Q: The target is an Imm33 domain-containing immunity protein from Pseudomonadota, possibly just one domain of it: MTKKFFLSADQIAPIFPDLGGCLATDRIVVDGQRVGYMYRTKPIRPEDSGWRFFAGDEDEAYMAVQSHHDVYQVNTILNYDPSILPFIDAEIGSKFERDEEGDFVLLDEEA

The starting binder is an antibody Fv: VH: QVQLQQSGPRLVRPSQTLSLTCAISGDSLGADLDISSWIRQSPSRGLEWLGRTFAKVPSKNYYAVSVKSRITVNPDTSRNQFTLQLNSVTPEDTALYYCARFVFGIGSGEINYYWGQGTLVTVSS VL: QSALTQPASVSGSPGQSITISCTGTSSELGDRNSVSWYQQHPDKAPKVLLYDGRPASSGVSSRFSGSKSGNTASLTISGLQAEDQADYHCSSTESLDNTVFGGGTKLTVL

In silico complex, binder last:
């Protein structure tokens, strides 16, 4: 059973196709939500950018379902939410969430 | 119909600052993915990318290493334009300068990259 | 610092196919790099033809196609026409702060 993606393949433009791979949840690629939380971790292989993308409304039960996660090109997620591009070169360890105005802000510290 | 119209001086003296303006008509600067860029062209170096900035995040600037210490690109959404400043110019900065604007529409599958008409700038004493 | 390598000129007759090459290092044109191709007529700004092997817009003729293998990208123009006479530039964006261009290729249609 294949997922029914919110954007079809012909709706994905090569905006910046050489940004590597990432992980993202179905809240973005199936449900069409914009990115609400993102962080960059150490790449697990050469093609991995280290980026991990979330809509920000995924609870623990949603996150525990393995099929809600998958590997994508960063370019694919950029097509779903182009507002991530200015932040894509952030250092490993960077974490971002949207503020009240909807703009990404860097998280300074862990709770 | 989107058009980029350039303006600025055609002759600049060595050590001065080169300033160019790119005005946008037929669209508004400041879409979610709206990248303002400057590129120059000379017979000896061909096309050379100088820098880009994001209209929605004007503090994010990316500049070519060759000009990084001397360049500033600023979007100005209130005037629907963006500018180039290149400090401390030398004759090596003589070139045809282009502004360009990259715009993406979600779900279109297409990329729009608009270019200005070009401004030939001579740096000479 | 580095520029992509293109032949200085190529020529062809109407109706023929021609190919313009663009060679760089693995950091410039490796598997992870996108390649763009631009057409530039005399006294005009460059116009993007191909972006990552695809037409940049629906207005770009299907006679233009691109490929990349190893560290070499190729632009192919089939069914060559007089209006194809122009300069052609390849480009690669290695990162947000580094975009490089080839030296350009002058295409003459005989």
């Amino acid at each position: 059973m294949t997922k029914k993606f919110f954007l079809s393949a012909d709706q994905i433009a090569p905006i910046f196709p050489d940004l590597g791979g990432c992980l993202a949840t179905d809240r973005i690629v199936v449900d069409g939500q914009r990115v609400g939380y993102m962080y960059r971790t150490k790449p697990i292989r050469p093609e991995d950018s280290g980026w991990r993308f979330f809509a920000g409304d995924e609870d623990e039960a949603y996150m525990a379902v393995q099929s809600h996660h998958d590997v994508y090109q960063v370019n694919t997620i950029l097509n779903y939410d182009p507002s991530i591009l200015p932040f894509i070169d952030a250092e490993i360890g960077s974490k971002f969430e949207r503020d009240e105005e909807g703009d990404f802000v860097l998280l300074d510290e862990e709770a | 119909q989107v058009q980029l119209q350039q303006s600025g001086p055609r002759l600049v003296r060595p050590s001065q600052t080169l300033s160019l303006t790119c005005a946008i008509s037929g669209d508004s600067l400041g879409a979610d993915l709206d990248i303002s860029s400057w590129i120059r062209q000379s017979p000896s170096r061909g096309l050379e990318w100088l820098g880009r900035t994001f209209a929605k995040v004007p503090s994010k600037n990316y500049y070519a290493v060759s000009v990084k210490s001397r360049i500033t690109v600023n979007p100005d959404t209130s005037r629907n334009q963006f500018t180039l400043q290149l400090n401390s110019v030398t004759p090596e900065d003589t070139a045809l300068y282009y502004c360009a604007r990259f715009v993406f529409g979600i779900g279109s599958g297409e990329i729009n990259y608009y270019w200005g008409q070009g401004t030939l700038v001579t740096v000479s004493s | 610092q580095s520029a992509l390598t293109q032949p200085a000129s190529v020529s062809g007759s109407p109706g023929q196919s021609i190919t313009i090459s663009c060679t760089g290092t693995s950091s410039e044109l490796g598997d992870r790099n996108s390649v763009s191709w631009y057409q530039q007529h005399p006294d005009k700004a460059p116009k993007v033809l191909l972006y990552d092997g695809r037409p940049a817009s629906s207005g770009v003729s299907s006679r233009f196609s691109g490929s990349k293998s190893g560290n070499t990208a190729s632009l192919t123009i089939s069914g060559l026409q007089a209006e194809d006479q122009a300069d052609y530039h390849c480009s690669s964006t290695e990162s947000l702060d580094n975009t490089v261009f080839g030296g350009g290729t002058k295409l003459t249609v005989l």

Where do they meet?

A: The site spans the target stretch from Gln11 to Pro17 and a helical patch including Asn79, Pro82, Leu85, Pro86 and Asp89. VH covers the helical patch and reaches target Gln11 and Ile15 with CDR-H3, while VL lies mainly against target Pro14, Phe16 and Pro17. Numbering is sequential along each chain, with no antibody scheme. All structures and binding effects here are computed predictions that only experiments could confirm.

Q: The starting design is the incumbent, the one to beat. What happens with VL Arg54 to Gln?

A: It ranks far worse. In CDR-L2, arginine lies against target Pro14 and hydrogen-bonds to the backbone of target Ile12. The shorter glutamine may be unable to do both, though the variant has no reliable pose to confirm that.

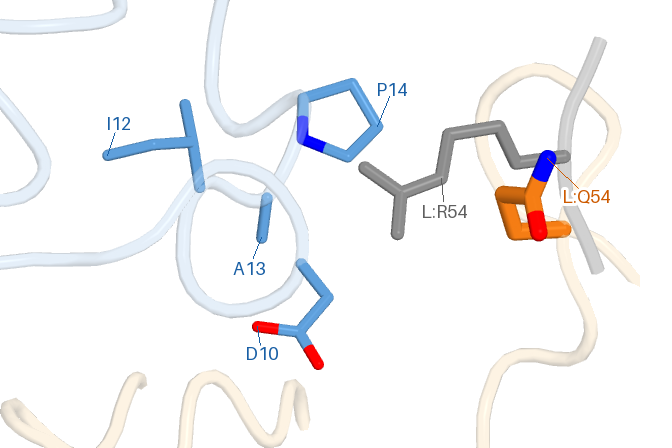
VL Arg54 to Gln, with the old side chain gray, the new one orange, and target Asp10, Ile12, Ala13 and Pro14 blue. The close-ups each come from a single predicted structure, whose polar contacts are dashed; the description keeps to bonds found in a majority of the models.

Q: What about VH Lys60 to Asn, in CDR-H2?

A: That also ranks far worse. Lysine forms a salt bridge with target Asp89, rests on target Pro86 and hydrogen-bonds to its backbone. The variant's placement is uncertain, but asparagine lacks both charge and reach, which could explain the loss.

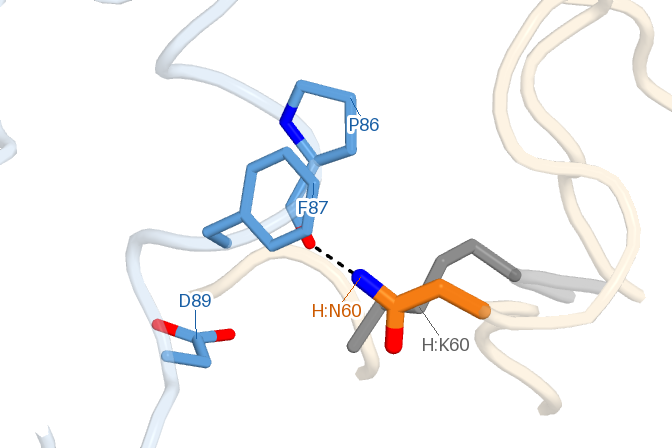
VH Lys60 to Asn beside target Pro86, Phe87 and Asp89.

Q: And VH Phe54 to Ile, in the same loop?

A: The mutation ranks far worse, with no dependable model of the complex. Phenylalanine covers target Leu85 and Pro86. Isoleucine is also hydrophobic, so the ring's size and flat shape probably matter.

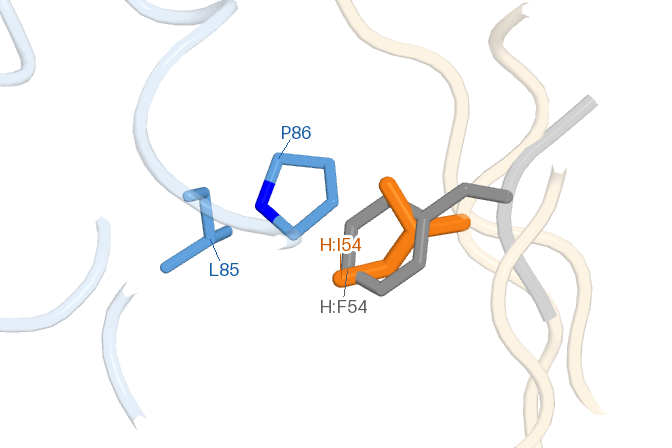
VH Phe54 to Ile, overlaid on the earlier design's pose, with target Leu85 and Pro86.

Q: How does VH Lys60 to Arg fare together with VH Gly107 to Tyr?

A: The pair ranks about level with the incumbent, which stays. The predicted pose changes, however. Where lysine met target Pro86 and Asp89, arginine forms a salt bridge with target Glu97 and touches target Tyr37 and Leu107. In CDR-H3, glycine's backbone bonded to target Gln11, whereas tyrosine sits among target Ile44, Arg52 and Val71 and hydrogen-bonds to target Asp48. The tie therefore says little about either mutation at the original site.

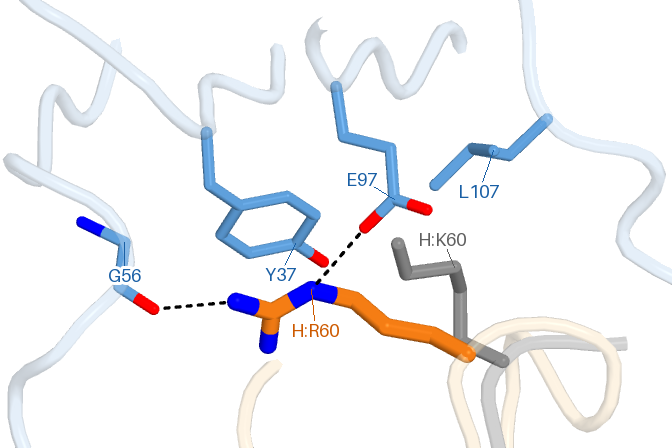
VH Lys60 to Arg, with the old binder overlaid on the new pose, near target Tyr37, Glu97 and Leu107.

Q: What comes of VH Phe104 to His with VH Gly107 to Arg?

A: This variant ranks far worse and cannot be placed reliably. VH Phe104 bridges both parts of the site, touching target Ala13, Ile15, Asn79 and Pro82. Histidine may be too polar there, or arginine may disturb the backbone bond that glycine makes to target Gln11. The trial cannot separate the two.

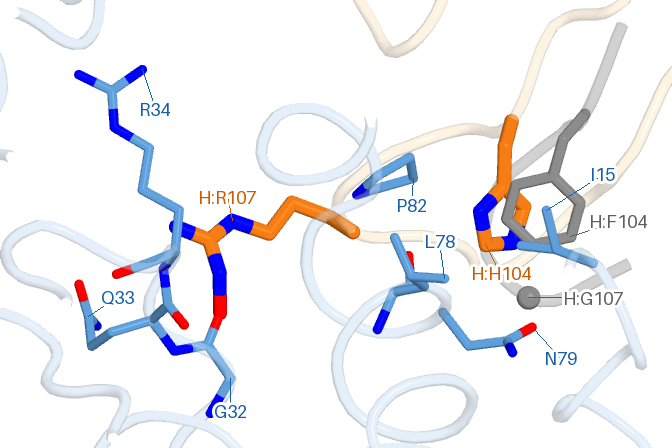
VH Phe104 to His and VH Gly107 to Arg, with target residues including Ile15, Arg34, Asn79 and Pro82.

Q: Suppose VH Phe104 to Ile is paired with VL Ser34 to Arg?

A: Again the design ranks far worse. Isoleucine removes the bridging ring, while arginine puts a long, charged side chain where serine met target Pro17. Either could be responsible, and the new contacts are uncertain.

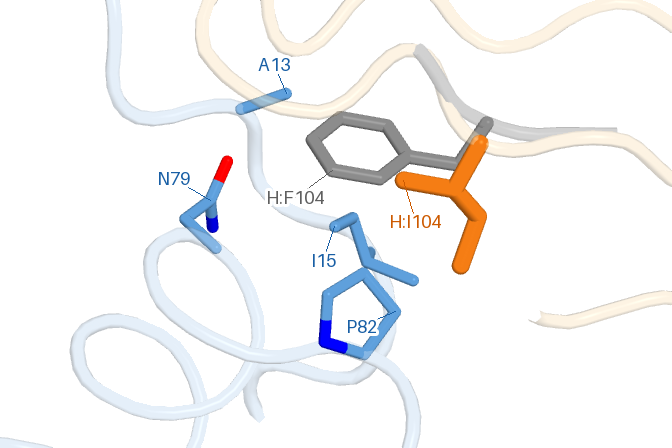
VH Phe104 to Ile among target Ala13, Ile15, Asn79 and Pro82.

Q: What does VL Asn33 to Ser do in CDR-L1?

A: It ranks better and becomes the incumbent. Both side chains only graze target Asp18. Elsewhere, VH Phe102 loses contact with target Ile15, VH Ile111 leaves target Pro14, and VL Asp52 comes near the like charge of target Asp18. These changes do not explain the gain.

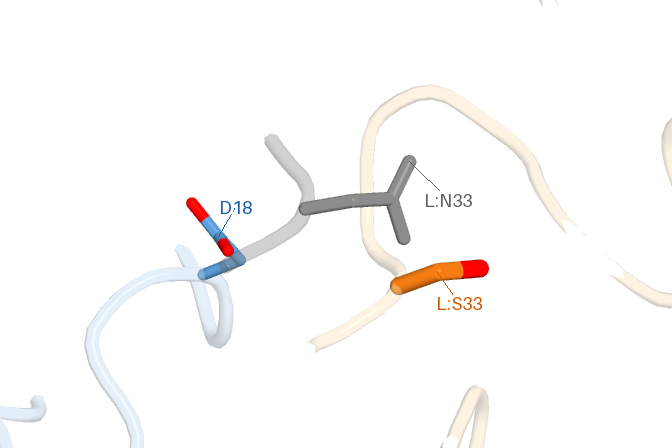
VL Asn33 to Ser near target Asp18.

Q: With VL Ser33 carried forward, what about VH Val57 to Tyr plus VL Leu96 to Arg?

A: Together they rank far worse, leaving the pose unresolved. In the incumbent, the CDR-H2 valine touches target Pro86 and Phe87, and the CDR-L3 leucine touches target Phe16. Added bulk or charge could spoil these nonpolar contacts, but neither mutation is isolated.

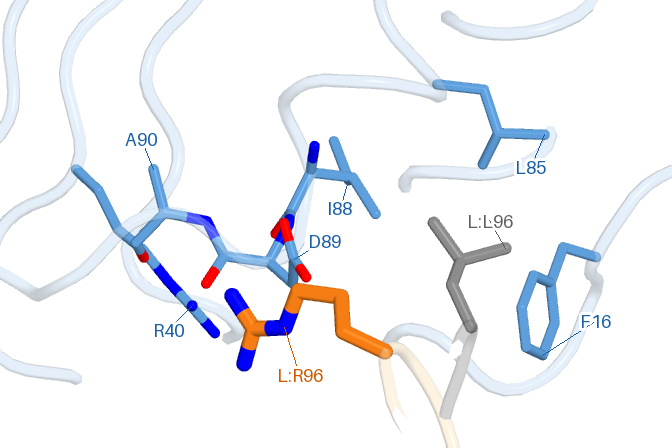
VL Leu96 to Arg, overlaid on the earlier design's pose, with target residues including Phe16, Leu85 and Ile88.

Q: How does VH Asn112 to Ser compare?

A: It ranks far worse, and no trustworthy pose emerges. This CDR-H3 asparagine has no consistent target contact, so the interface offers no explanation. It might support the loop's shape.

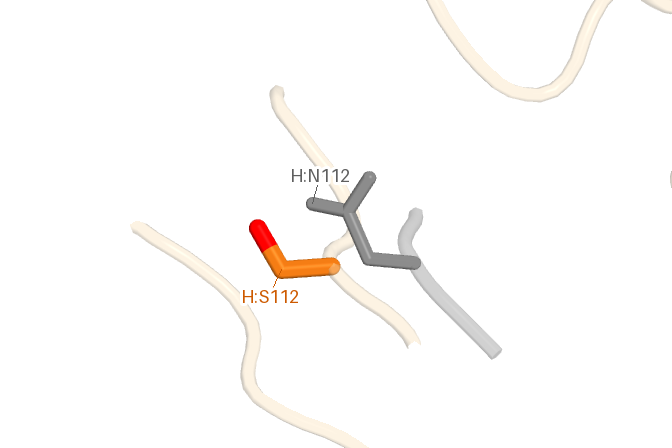
VH Asn112 to Ser, with no target residue close enough to show.

Q: And VH Phe54 to Tyr?

A: Tyrosine ranks far worse. It adds only a hydroxyl to the ring that covers target Leu85 and Pro86, yet the complex is no longer modelled with confidence. Taken with the isoleucine trial, this suggests a preference for a side chain that is both flat and nonpolar.

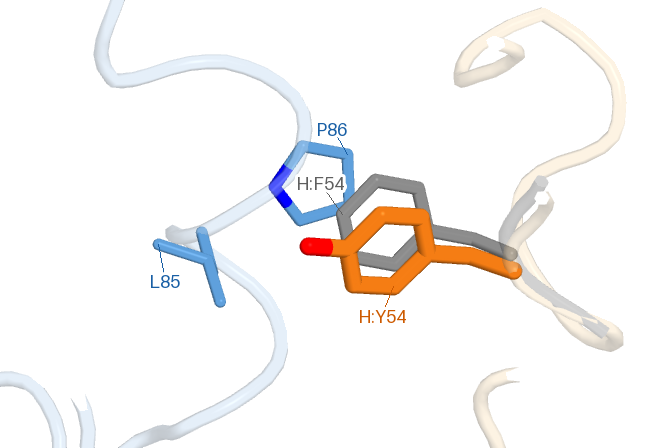
VH Phe54 to Tyr, overlaid on the earlier design's pose, beside target Leu85 and Pro86.

Q: What is the effect of VH Ser108 to Thr, in CDR-H3?

A: The result ranks far worse and has no settled pose. Serine only brushes target Gln11, too little to account for such a drop. Threonine's branch next to the backbone might strain this glycine-rich turn.

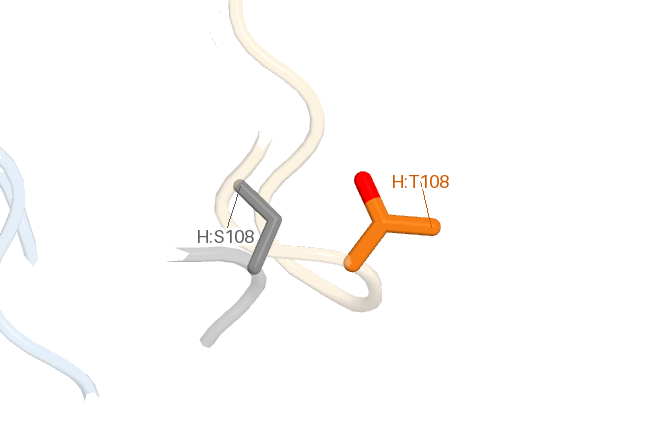
VH Ser108 to Thr, with no target residue near enough to draw.

Q: What about VL Leu96 to Val on its own?

A: It ranks far worse than the incumbent. Leucine reaches target Phe16, and the shorter valine may fall short of it, although the variant's position is too uncertain to tell.

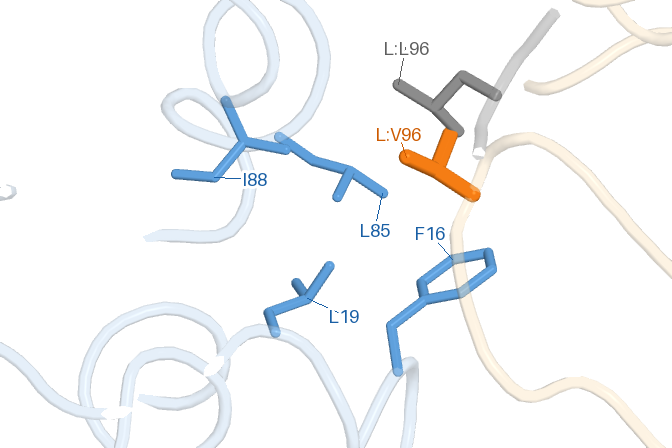
VL Leu96 to Val with target Phe16, Leu19, Leu85 and Ile88.

Q: How does VH Gly109 to Glu turn out?

A: This one ranks worse. The CDR-H3 glycine makes a backbone-to-backbone hydrogen bond with target Gln11. Glutamate loses it and sits near the negative charge of target Asp10, and the bond from VH Gly107 to target Gln11 also disappears. Repulsion and reduced backbone freedom are both plausible causes.

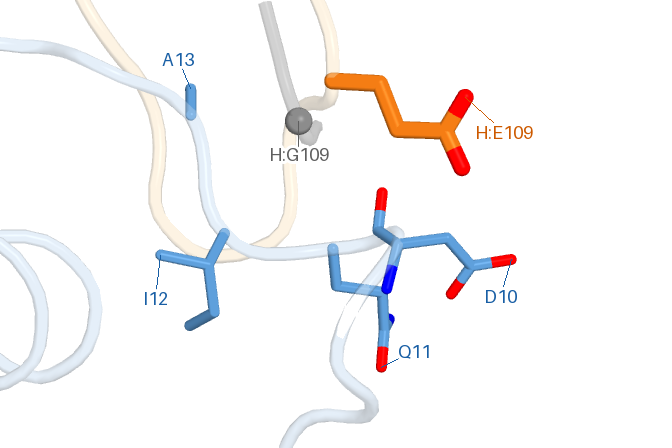
VH Gly109 to Glu beside target Asp10, Gln11, Ile12 and Ala13.

Q: And VL Ser34 to Phe, in CDR-L1?

A: It ranks far better and takes over as incumbent. In the previous incumbent, serine only skims target Asp18. Phenylalanine lies against target Phe16 and Pro17, and VH Phe102 regains target Ile15. Aromatic rings sit well against proline and other rings, so covering this nonpolar surface probably accounts for the predicted gain.

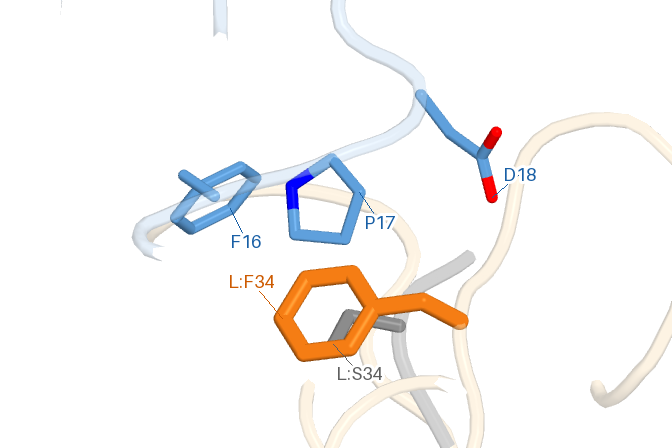
VL Ser34 to Phe with target Phe16, Pro17 and Asp18.

Q: From there, what happens with VL Phe34 to Tyr and VL Arg54 to Ile?

A: The combination ranks far worse, without a credible pose. Tyrosine adds a hydroxyl to the ring that meets target Phe16 and Pro17, and isoleucine replaces the long side chain resting on target Pro14. The earlier glutamine result makes losing arginine a suspect, but does not clear tyrosine.

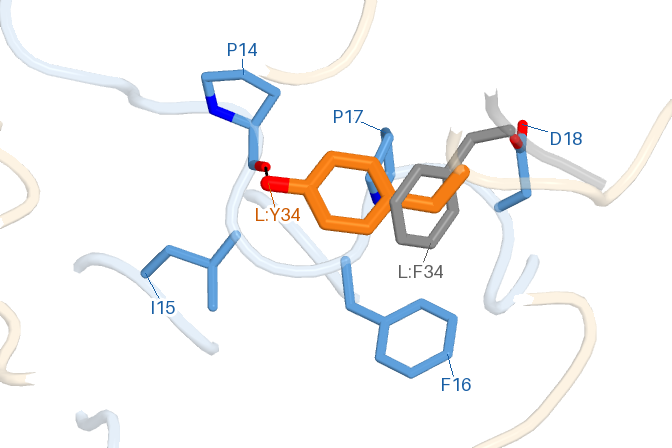
VL Phe34 to Tyr beside the target stretch from Pro14 to Asp18.

Q: What about VH Ser36 to Leu with VL Asp52 to Gly?

A: The pair ranks better, and both mutations join the incumbent. At VH position 36, in CDR-H1, neither residue consistently touches the target. In CDR-L2, aspartate rested on target Pro17 but lay close to target Asp18. Glycine hardly meets that proline, while neighbouring VL Tyr51 gains contact with target Ile15. Relief of charge repulsion is a reasonable inference, though neither mutation can be credited alone.

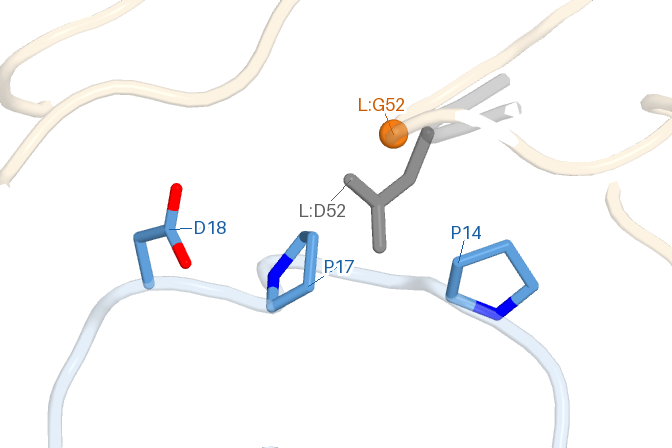
VL Asp52 to Gly near target Pro14, Pro17 and Asp18.

Q: How does VH Ser108 to Leu fare?

A: It ranks about the same, so the incumbent keeps serine. The faint contact with target Gln11 goes, and leucine finds no lasting partner, while VL Arg32 gains a hydrogen bond to the backbone of target Pro46. Size alone thus seems unlikely to explain the threonine result, although that trial used an earlier incumbent.

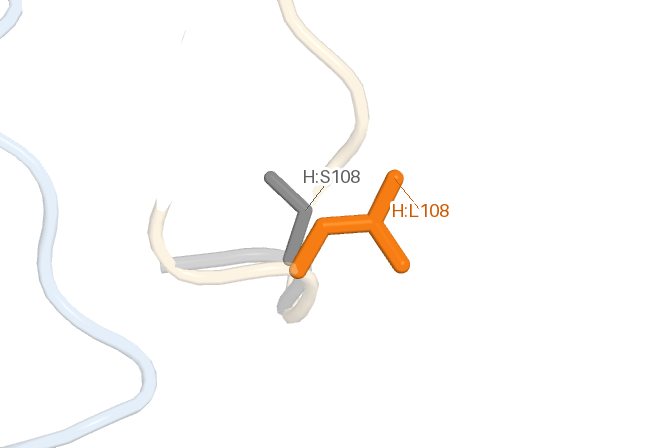
VH Ser108 to Leu, with no target residue within drawing range.

Q: Which design ranks best overall?

A: The one carrying VH Ser36 to Leu, VL Asn33 to Ser, VL Ser34 to Phe and VL Asp52 to Gly. It ranks far better than the start, and its interface is predicted with confidence.

Its sequence is: VH: QVQLQQSGPRLVRPSQTLSLTCAISGDSLGADLDILSWIRQSPSRGLEWLGRTFAKVPSKNYYAVSVKSRITVNPDTSRNQFTLQLNSVTPEDTALYYCARFVFGIGSGEINYYWGQGTLVTVSS VL: QSALTQPASVSGSPGQSITISCTGTSSELGDRSFVSWYQQHPDKAPKVLLYGGRPASSGVSSRFSGSKSGNTASLTISGLQAEDQADYHCSSTESLDNTVFGGGTKLTVL

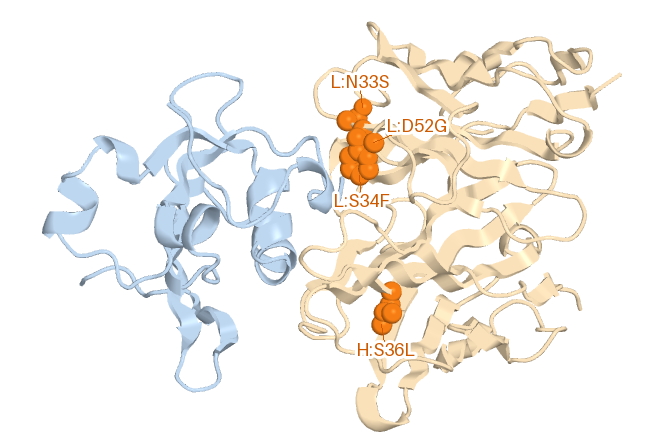
The whole final complex, with the target pale blue, the binder pale orange and the side chains that differ from the start as orange spheres.

Q: What does this target want from a binder?

A: The predictions favor closely fitted nonpolar side chains over its prolines and their hydrophobic neighbours. That means VL Phe34 on target Phe16 and Pro17, VH Phe54 on target Leu85 and Pro86, and VL Leu96 on target Phe16. VH Phe104 spans target Ile15 and Pro82, though it is only ever changed alongside another residue.

Around that core, they favor the long, positive side chains of VL Arg54 and VH Lys60, which in the best design rest on target Pro14 and Pro86, respectively. Framework tyrosines add hydrogen bonds, VH Tyr62 to target Asp89 and VL Tyr51 to the backbone of target Ile15, while VH Gly107 and Gly109 hold target Gln11 through their backbones.

The predictions argue against acidic residues near target Asp10 and, less certainly, target Asp18. They also warn against assuming that a similar residue is safe: tyrosine at VH position 54, valine at VL position 96, threonine at VH position 108 and serine at VH position 112 all rank far worse, even where the original hardly meets the target.